# Nanobody design review: maleate isomerase

Target, maleate isomerase: MILPGPRVLATITPSGNTVVEAVTQAMLRAQPDVLPIFSRIAVHGAVDRFPDRYDLDGMLGAAELLSHAKPDVIVWNGSKGGIIGLDHDRDLVARITAATGVPATTSALVLEARLKARGPTRLGLITPYADAYQARLLDAFAGRGWVVSAESHLGLTDNLSYAAMPLERLRAQCEAVAPHCDVLLGWCTNCPVAALGPEVAGRPLWDATALGVEGGLALIPPPSAAG

Starting nanobody, numbered sequentially along the chain: QVQLVESGGGSAQPGGSLRLSCAVSGSTDYILWVGWFRQAPGKQRELVARIAYFVDYKNYADSVKGRFTISRDNGWNTVYLQSNSLKPEDSAVYYCNVRMIDGGSYRITDYWGQGTQVTVSS

Every structure and binding outcome here is a computed prediction, and nothing has been measured.

## The CDR3 loop

The first design makes the edit Y106L in CDR3. The starting nanobody has no reliable placement on the target, so its Tyr106 has no assignable contacts. Y106L is predicted to impair binding. The variant also lacks a reliable placement, so contacts cannot explain the difference, and the starting sequence remains the current lead.

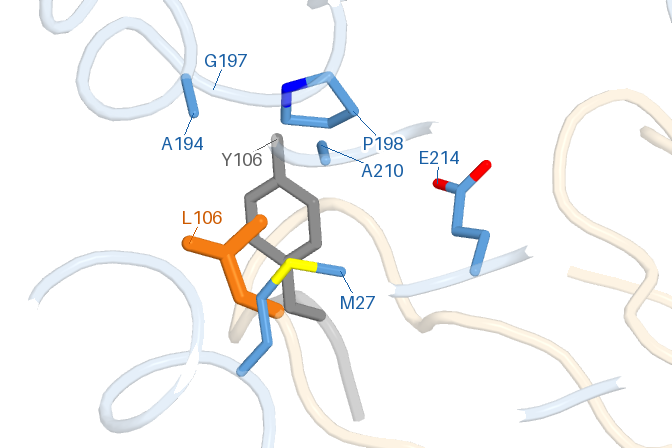
Y106L near target Met27, Ala194 and Pro198, with the old side chain in gray, the new one in orange and target residues in blue. Each close-up shows one of several predicted models, with close polar atoms joined by dashes; only those that persist from model to model count as bonds in the text.

The next design combines D102Y, G103V, G104Q and I108N, again at CDR3 positions without defined contacts. The short version: likely far better binding. The nanobody now settles onto the target, with its Tyr102 against target Pro198 and its Val103 against target Met27 and Ala194. Binder Gln104 hydrogen-bonds to the backbone of target Ala195, and binder Asn108 to target Gln31 and the Ala30 backbone. New nonpolar packing and the loss of two flexible glycines may both help, though no single edit can be credited. This becomes the current lead.

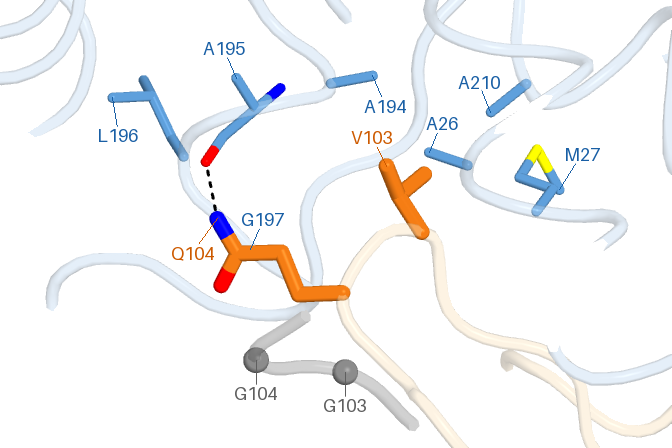
G103V and G104Q near target Met27, Ala194 and Ala195, with the old binder overlaid on the new pose.

## CDR1 and CDR2

Y53D replaces a CDR2 tyrosine that rests on target Ala117. Following this edit, predicted binding is sharply reduced, and the nanobody has no dependable pose. A short, charged aspartate is probably a poor substitute for a ring covering a methyl group.

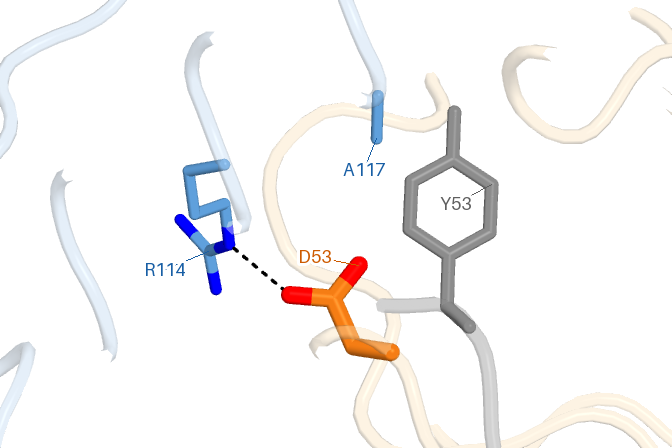
Y53D beside target Arg114 and Ala117.

Y30L and I31L change CDR1. Binder Tyr30 hydrogen-bonds to the target backbone at Pro198 and Leu205 and packs against Pro198 and Trp206, while binder Ile31 grazes target Arg114. The variant shows greatly reduced binding in the model and no settled position. Leucine cannot replace tyrosine's hydroxyl, a plausible cause, although I31L may contribute.

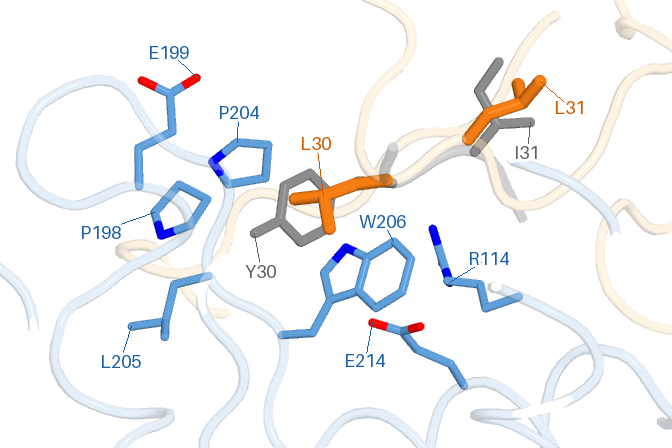
Y30L and I31L overlaid on the earlier pose, near target Arg114, Pro198, Leu205 and Trp206.

F54Y comes paired with S105G. Binder Phe54 sits among target helix residues Val110, Ala113, Arg114, Glu214, Gly215 and Ala218, whereas Ser105 in CDR3 only brushes target Ala26, Arg29 and Ala30. The predicted change in binding is a large decrease, with no clear docking. The pocket may not accept an added hydroxyl, or glycine may loosen CDR3.

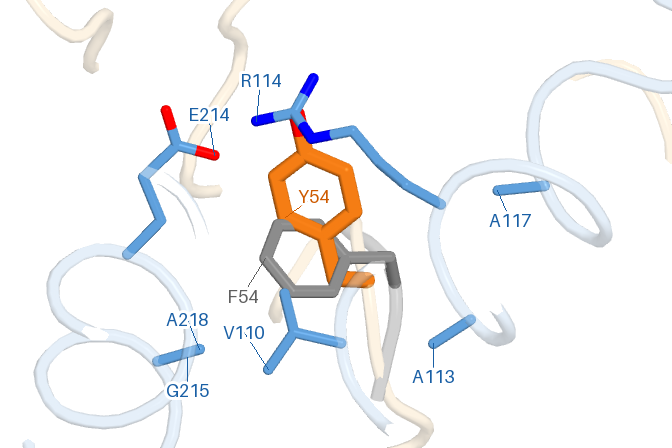
F54Y overlaid on the earlier pose, among target Val110, Ala113, Glu214 and Ala218.

## Central contacts and the rim

V55I, Y57V, Y102L and Y106F span CDR2 and CDR3. Three of the old residues make only faint contact: Val55 with target Ala218 and Leu219, Tyr57 with target Ala218 and Pro221, and Tyr106 with target Arg29. Binder Tyr102 lies against target Pro198. Together the edits are expected to impair binding severely, and the pose becomes uncertain. Losing a ring against proline could matter, but this design cannot separate the causes.

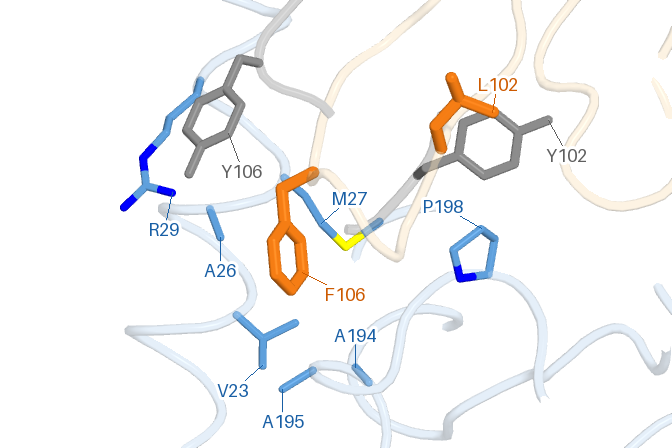
Y106F and Y102L overlaid on the earlier pose, near target Met27, Arg29 and Pro198.

Another design joins W33F, R50K, I101M and Y106F. Binder Trp33 covers target Ala218 and Pro222, and binder Arg50 packs against that proline and hydrogen-bonds to its backbone. In CDR3, Ile101 meets target Met27 and Leu217, and Tyr106 skims target Arg29. In short, binding is likely far worse, and no convincing complex forms. Each edit keeps its chemical class, which suggests that exact shape or hydrogen bonding matters somewhere in this set.

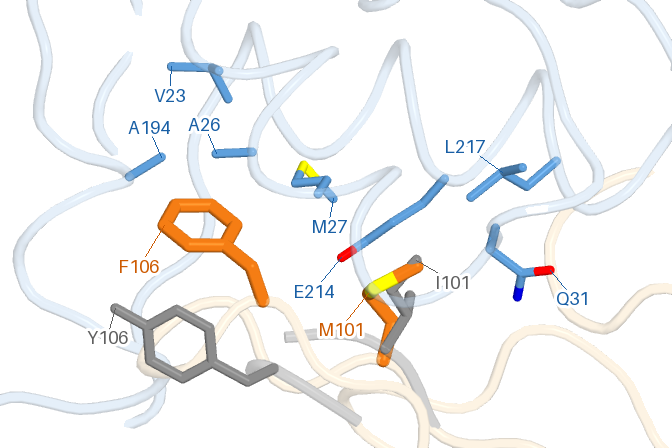
I101M and Y106F near target Met27, Gln31 and Leu217.

R107E reverses the charge of a CDR3 residue with no consistent target contact. With this edit, predicted binding is enhanced. Binder Glu107 only grazes target Ala30, while binder Tyr57 gains packing on target Leu219. With no new salt bridge to explain it, the benefit may be indirect, through loop shape or overall charge. R107E joins the current lead.

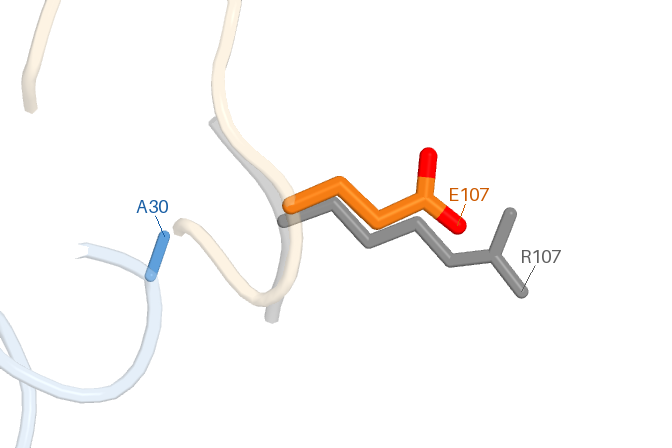
R107E beside target Ala30.

L32V, F54W, I101L and Y102F alter four packing residues. Binder Leu32 lies on target Glu214, Leu217 and Ala218, and binder Phe54 occupies its pocket between the helices. In CDR3, Ile101 now touches target Met27, Gln31 and Glu214, and Tyr102 touches target Pro198. The variant shows much weaker predicted binding and cannot be placed reliably. Tryptophan may overfill the pocket or valine may leave a gap, but neither effect is isolated.

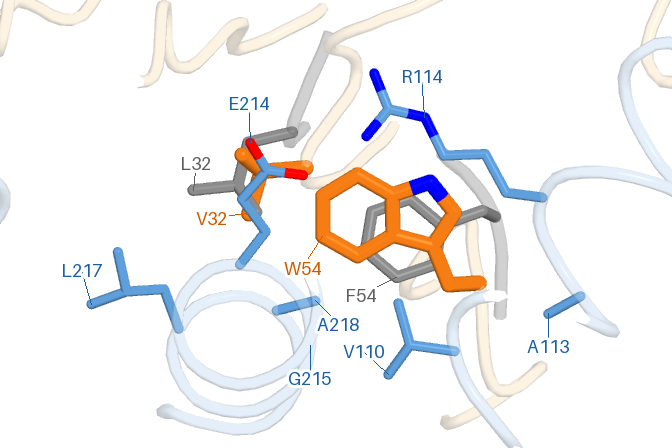
F54W and L32V among target Ala113, Arg114, Glu214, Leu217 and Ala218.

## Along the target helices

V55I adds one carbon to a CDR2 residue in light contact with target Ala113, Ala218 and Leu219. The computed effect on binding is a large decrease. Binder Ile55 does pack against target Leu219, but its neighbor Phe54 loses its packing on target Ala218. The extra bulk seems to gain one contact at the cost of a more valuable one.

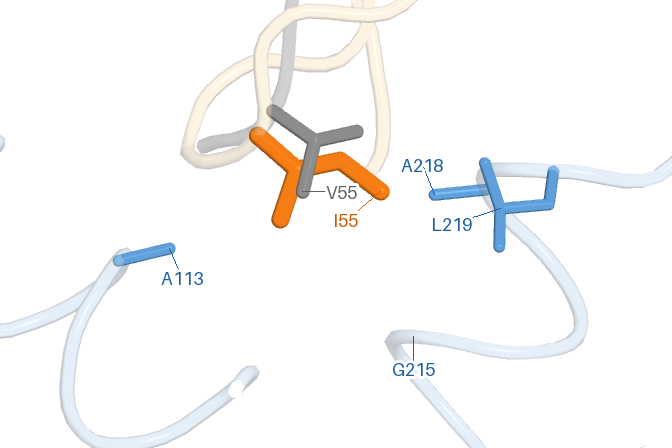
V55I near target Ala113, Ala218 and Leu219.

A52L and S105E enlarge two small binder residues. Ala52 sits against target Ala218, and Ser105 lightly touches target Ala26, Arg29 and Ala30. The pair is predicted to impair binding heavily, leaving no trustworthy pose. Leucine may be too large for the space against the helix, although the glutamate could also be responsible.

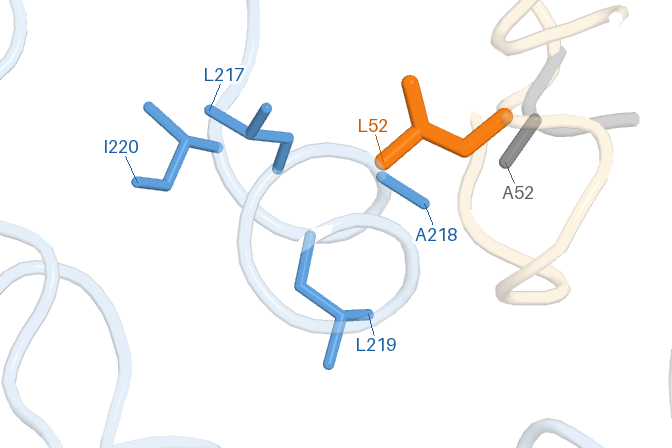
A52L overlaid on the earlier pose, near target Leu217, Ala218 and Leu219.

D29L, Y30F, Y53P and S105G involve all three loops. Binder Asp29 forms a salt bridge with target Arg118, a backbone hydrogen bond with Arg114 and a packing contact with Pro204. Binder Tyr30 bonds to the target backbone at Pro198 and Leu205, Tyr53 covers target Ala117, and Ser105 remains at the rim. The short version: likely far worse binding, with the placement unresolved. Losing the charge and the Tyr30 hydroxyl could explain this, as could a proline distorting CDR2.

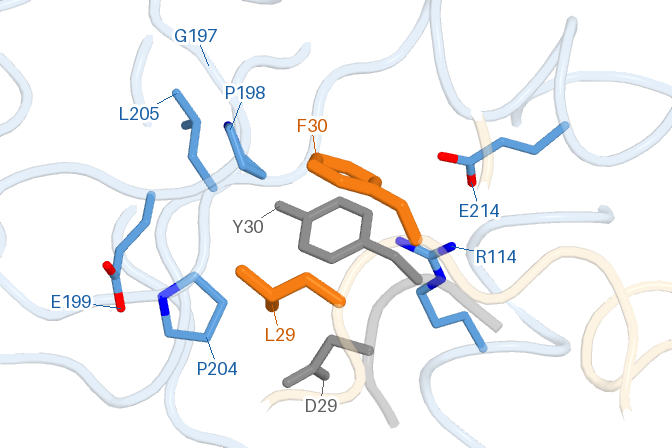
Y30F and D29L near target Arg114, Pro198, Pro204 and Leu205.

I101Q puts an amide where the binder's isoleucine meets target Met27, Gln31 and Glu214. Following I101Q, modelled binding is greatly reduced. Binder Gln101 packs against target Met27 and Leu217 and even hydrogen-bonds to the Met27 backbone. That bond probably fails to repay the cost of stripping water from an amide and losing isoleucine's branched shape.

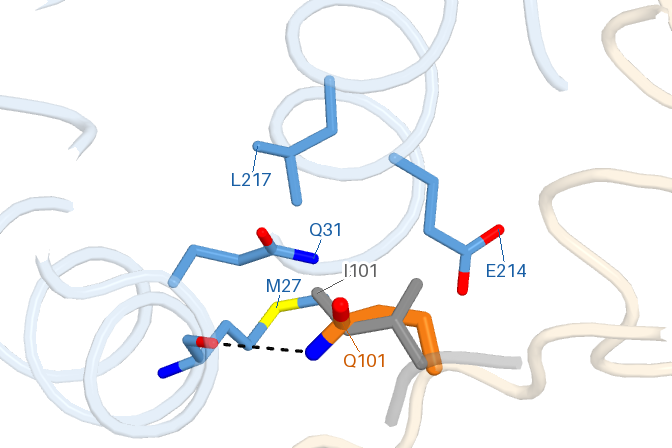
I101Q among target Met27, Gln31, Glu214 and Leu217.

## The target's C-terminal helix and tail

R50L replaces the CDR2 arginine that, in the current lead, lies against target Pro222. The variant shows far weaker predicted binding and no well-defined pose. Hydrophobicity alone appears insufficient here, and arginine's reach or polar tip may be needed.

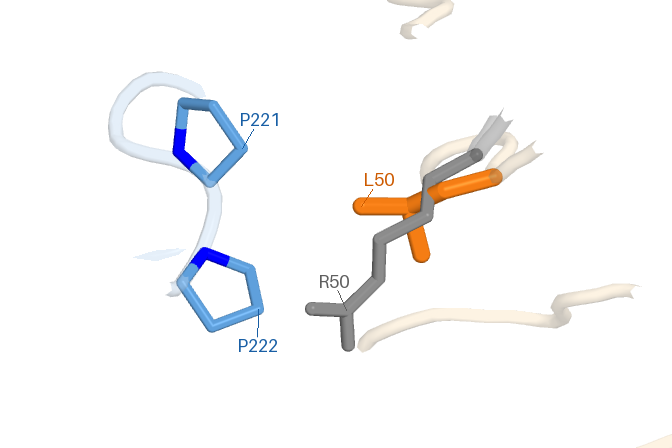
R50L beside target Pro221 and Pro222.

Y30I, R50K, I101V and V103I come together. Binder Tyr30 bonds to the target backbone, Arg50 rests on target Pro222, and Ile101 and Val103 share target Met27, with Val103 also on Ala194. The expected change in binding is a steep decrease, and the model finds no firm placement. Loss of the Tyr30 hydrogen bonds would fit the other designs that change it, but each of those also carries other edits.

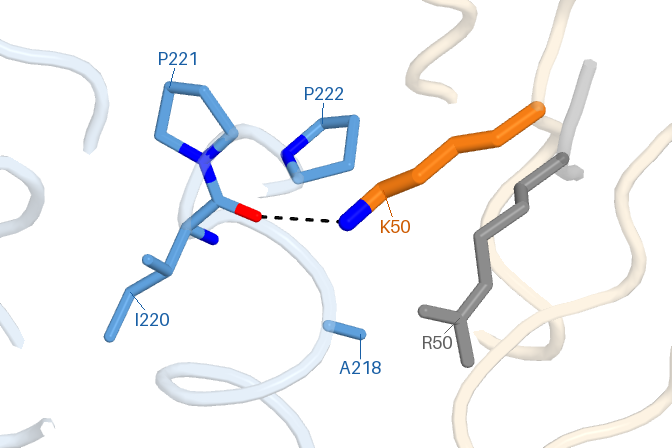
R50K near target Ala218, Ile220, Pro221 and Pro222.

L32I moves the branch point of a CDR1 side chain lying on target Glu214, Leu217 and Ala218. This edit is predicted to improve binding. Binder Ile32 keeps the same partners, while binder Trp33 gains a hydrogen bond to the backbone of target Leu217. Binder Asp29 and Ile101 also gain packing on target Trp206 and Leu217, respectively. Branching nearer the backbone may seat the loops more snugly. L32I is carried into the current lead.

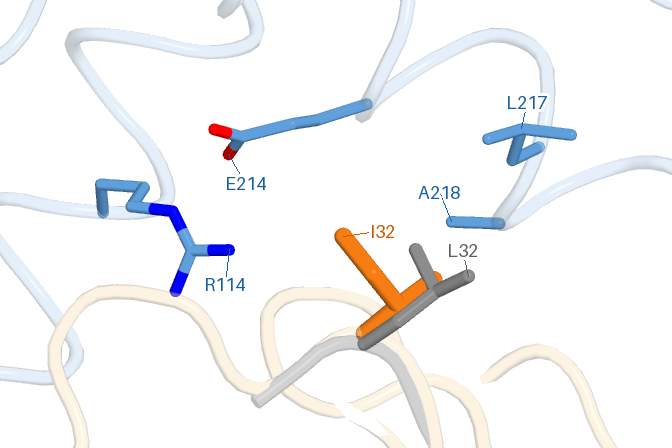
L32I beside target Glu214, Leu217 and Ala218.

Y57N and R99Q introduce two amides. Binder Tyr57 packs against target Leu219 and Pro221, while Arg99 in CDR3 just reaches target Gln31. In brief, binding is likely better. Binder Asn57 hydrogen-bonds to the backbone of target Ala218, and Gln99 still only brushes target Gln31. Elsewhere, binder Arg50 gains a bond to the backbone of target Ile220, and binder Tyr30 packs against target Trp206. The smaller residue at position 57 may let CDR2 sit closer, though removing the charge at 99 could also help. Both edits are kept.

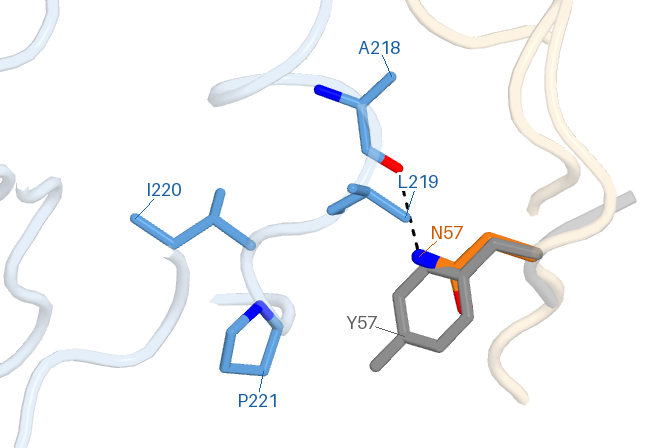
Y57N near target Ala218, Leu219, Ile220 and Pro221.

## The whole interface

The best design overall carries L32I, Y57N, R99Q, D102Y, G103V, G104Q, R107E and I108N. Its interface is confidently modelled, and its predicted binding is far better than that of the starting nanobody.

Final sequence: QVQLVESGGGSAQPGGSLRLSCAVSGSTDYIIWVGWFRQAPGKQRELVARIAYFVDNKNYADSVKGRFTISRDNGWNTVYLQSNSLKPEDSAVYYCNVQMIYVQSYENTDYWGQGTQVTVSS

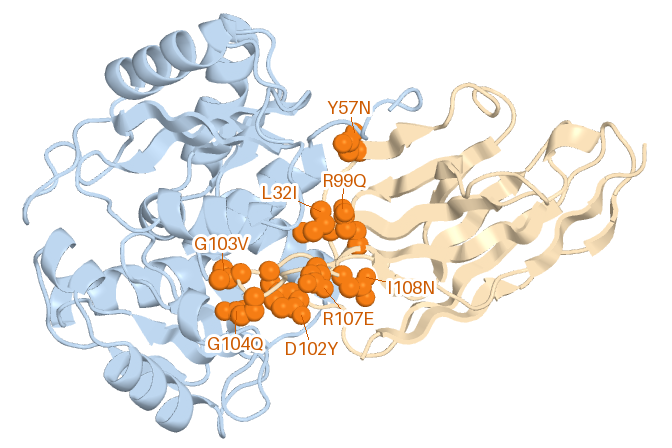
The final complex, with the target in pale blue, the binder in pale orange and side chains that differ from the start as orange spheres.

The predictions favor closely fitted nonpolar side chains around the target helix bearing Glu214, Leu217 and Ala218. On the binder, that means isoleucine at 32 and 101, tryptophan at 33, phenylalanine at 54 and compact residues at 52 and 55, with Tyr53 covering target Ala117 nearby. In CDR3 they favor Tyr102, Val103, Gln104 and Asn108 as a group, with the first three facing target Met27, Ala194 and Pro198, and they prefer glutamate to arginine at 107.

The favored polar contacts mostly reach the target's backbone, from binder Tyr30, Trp33, Arg50, Asn57 and Gln104. Binder Asp29 adds a salt bridge to target Arg118, while binder Arg50 lies close to target Arg7, a possible source of repulsion.

The clearest things to avoid come from single edits to the binder: aspartate at 53, extra bulk at 55, glutamine at 101 and leucine at 50. Changes to binder Tyr30 and Phe54 also look risky, though that evidence comes only from combined edits. On this surface, a new contact does not guarantee better predicted binding, so each edit is best judged together with its effect on neighboring residues.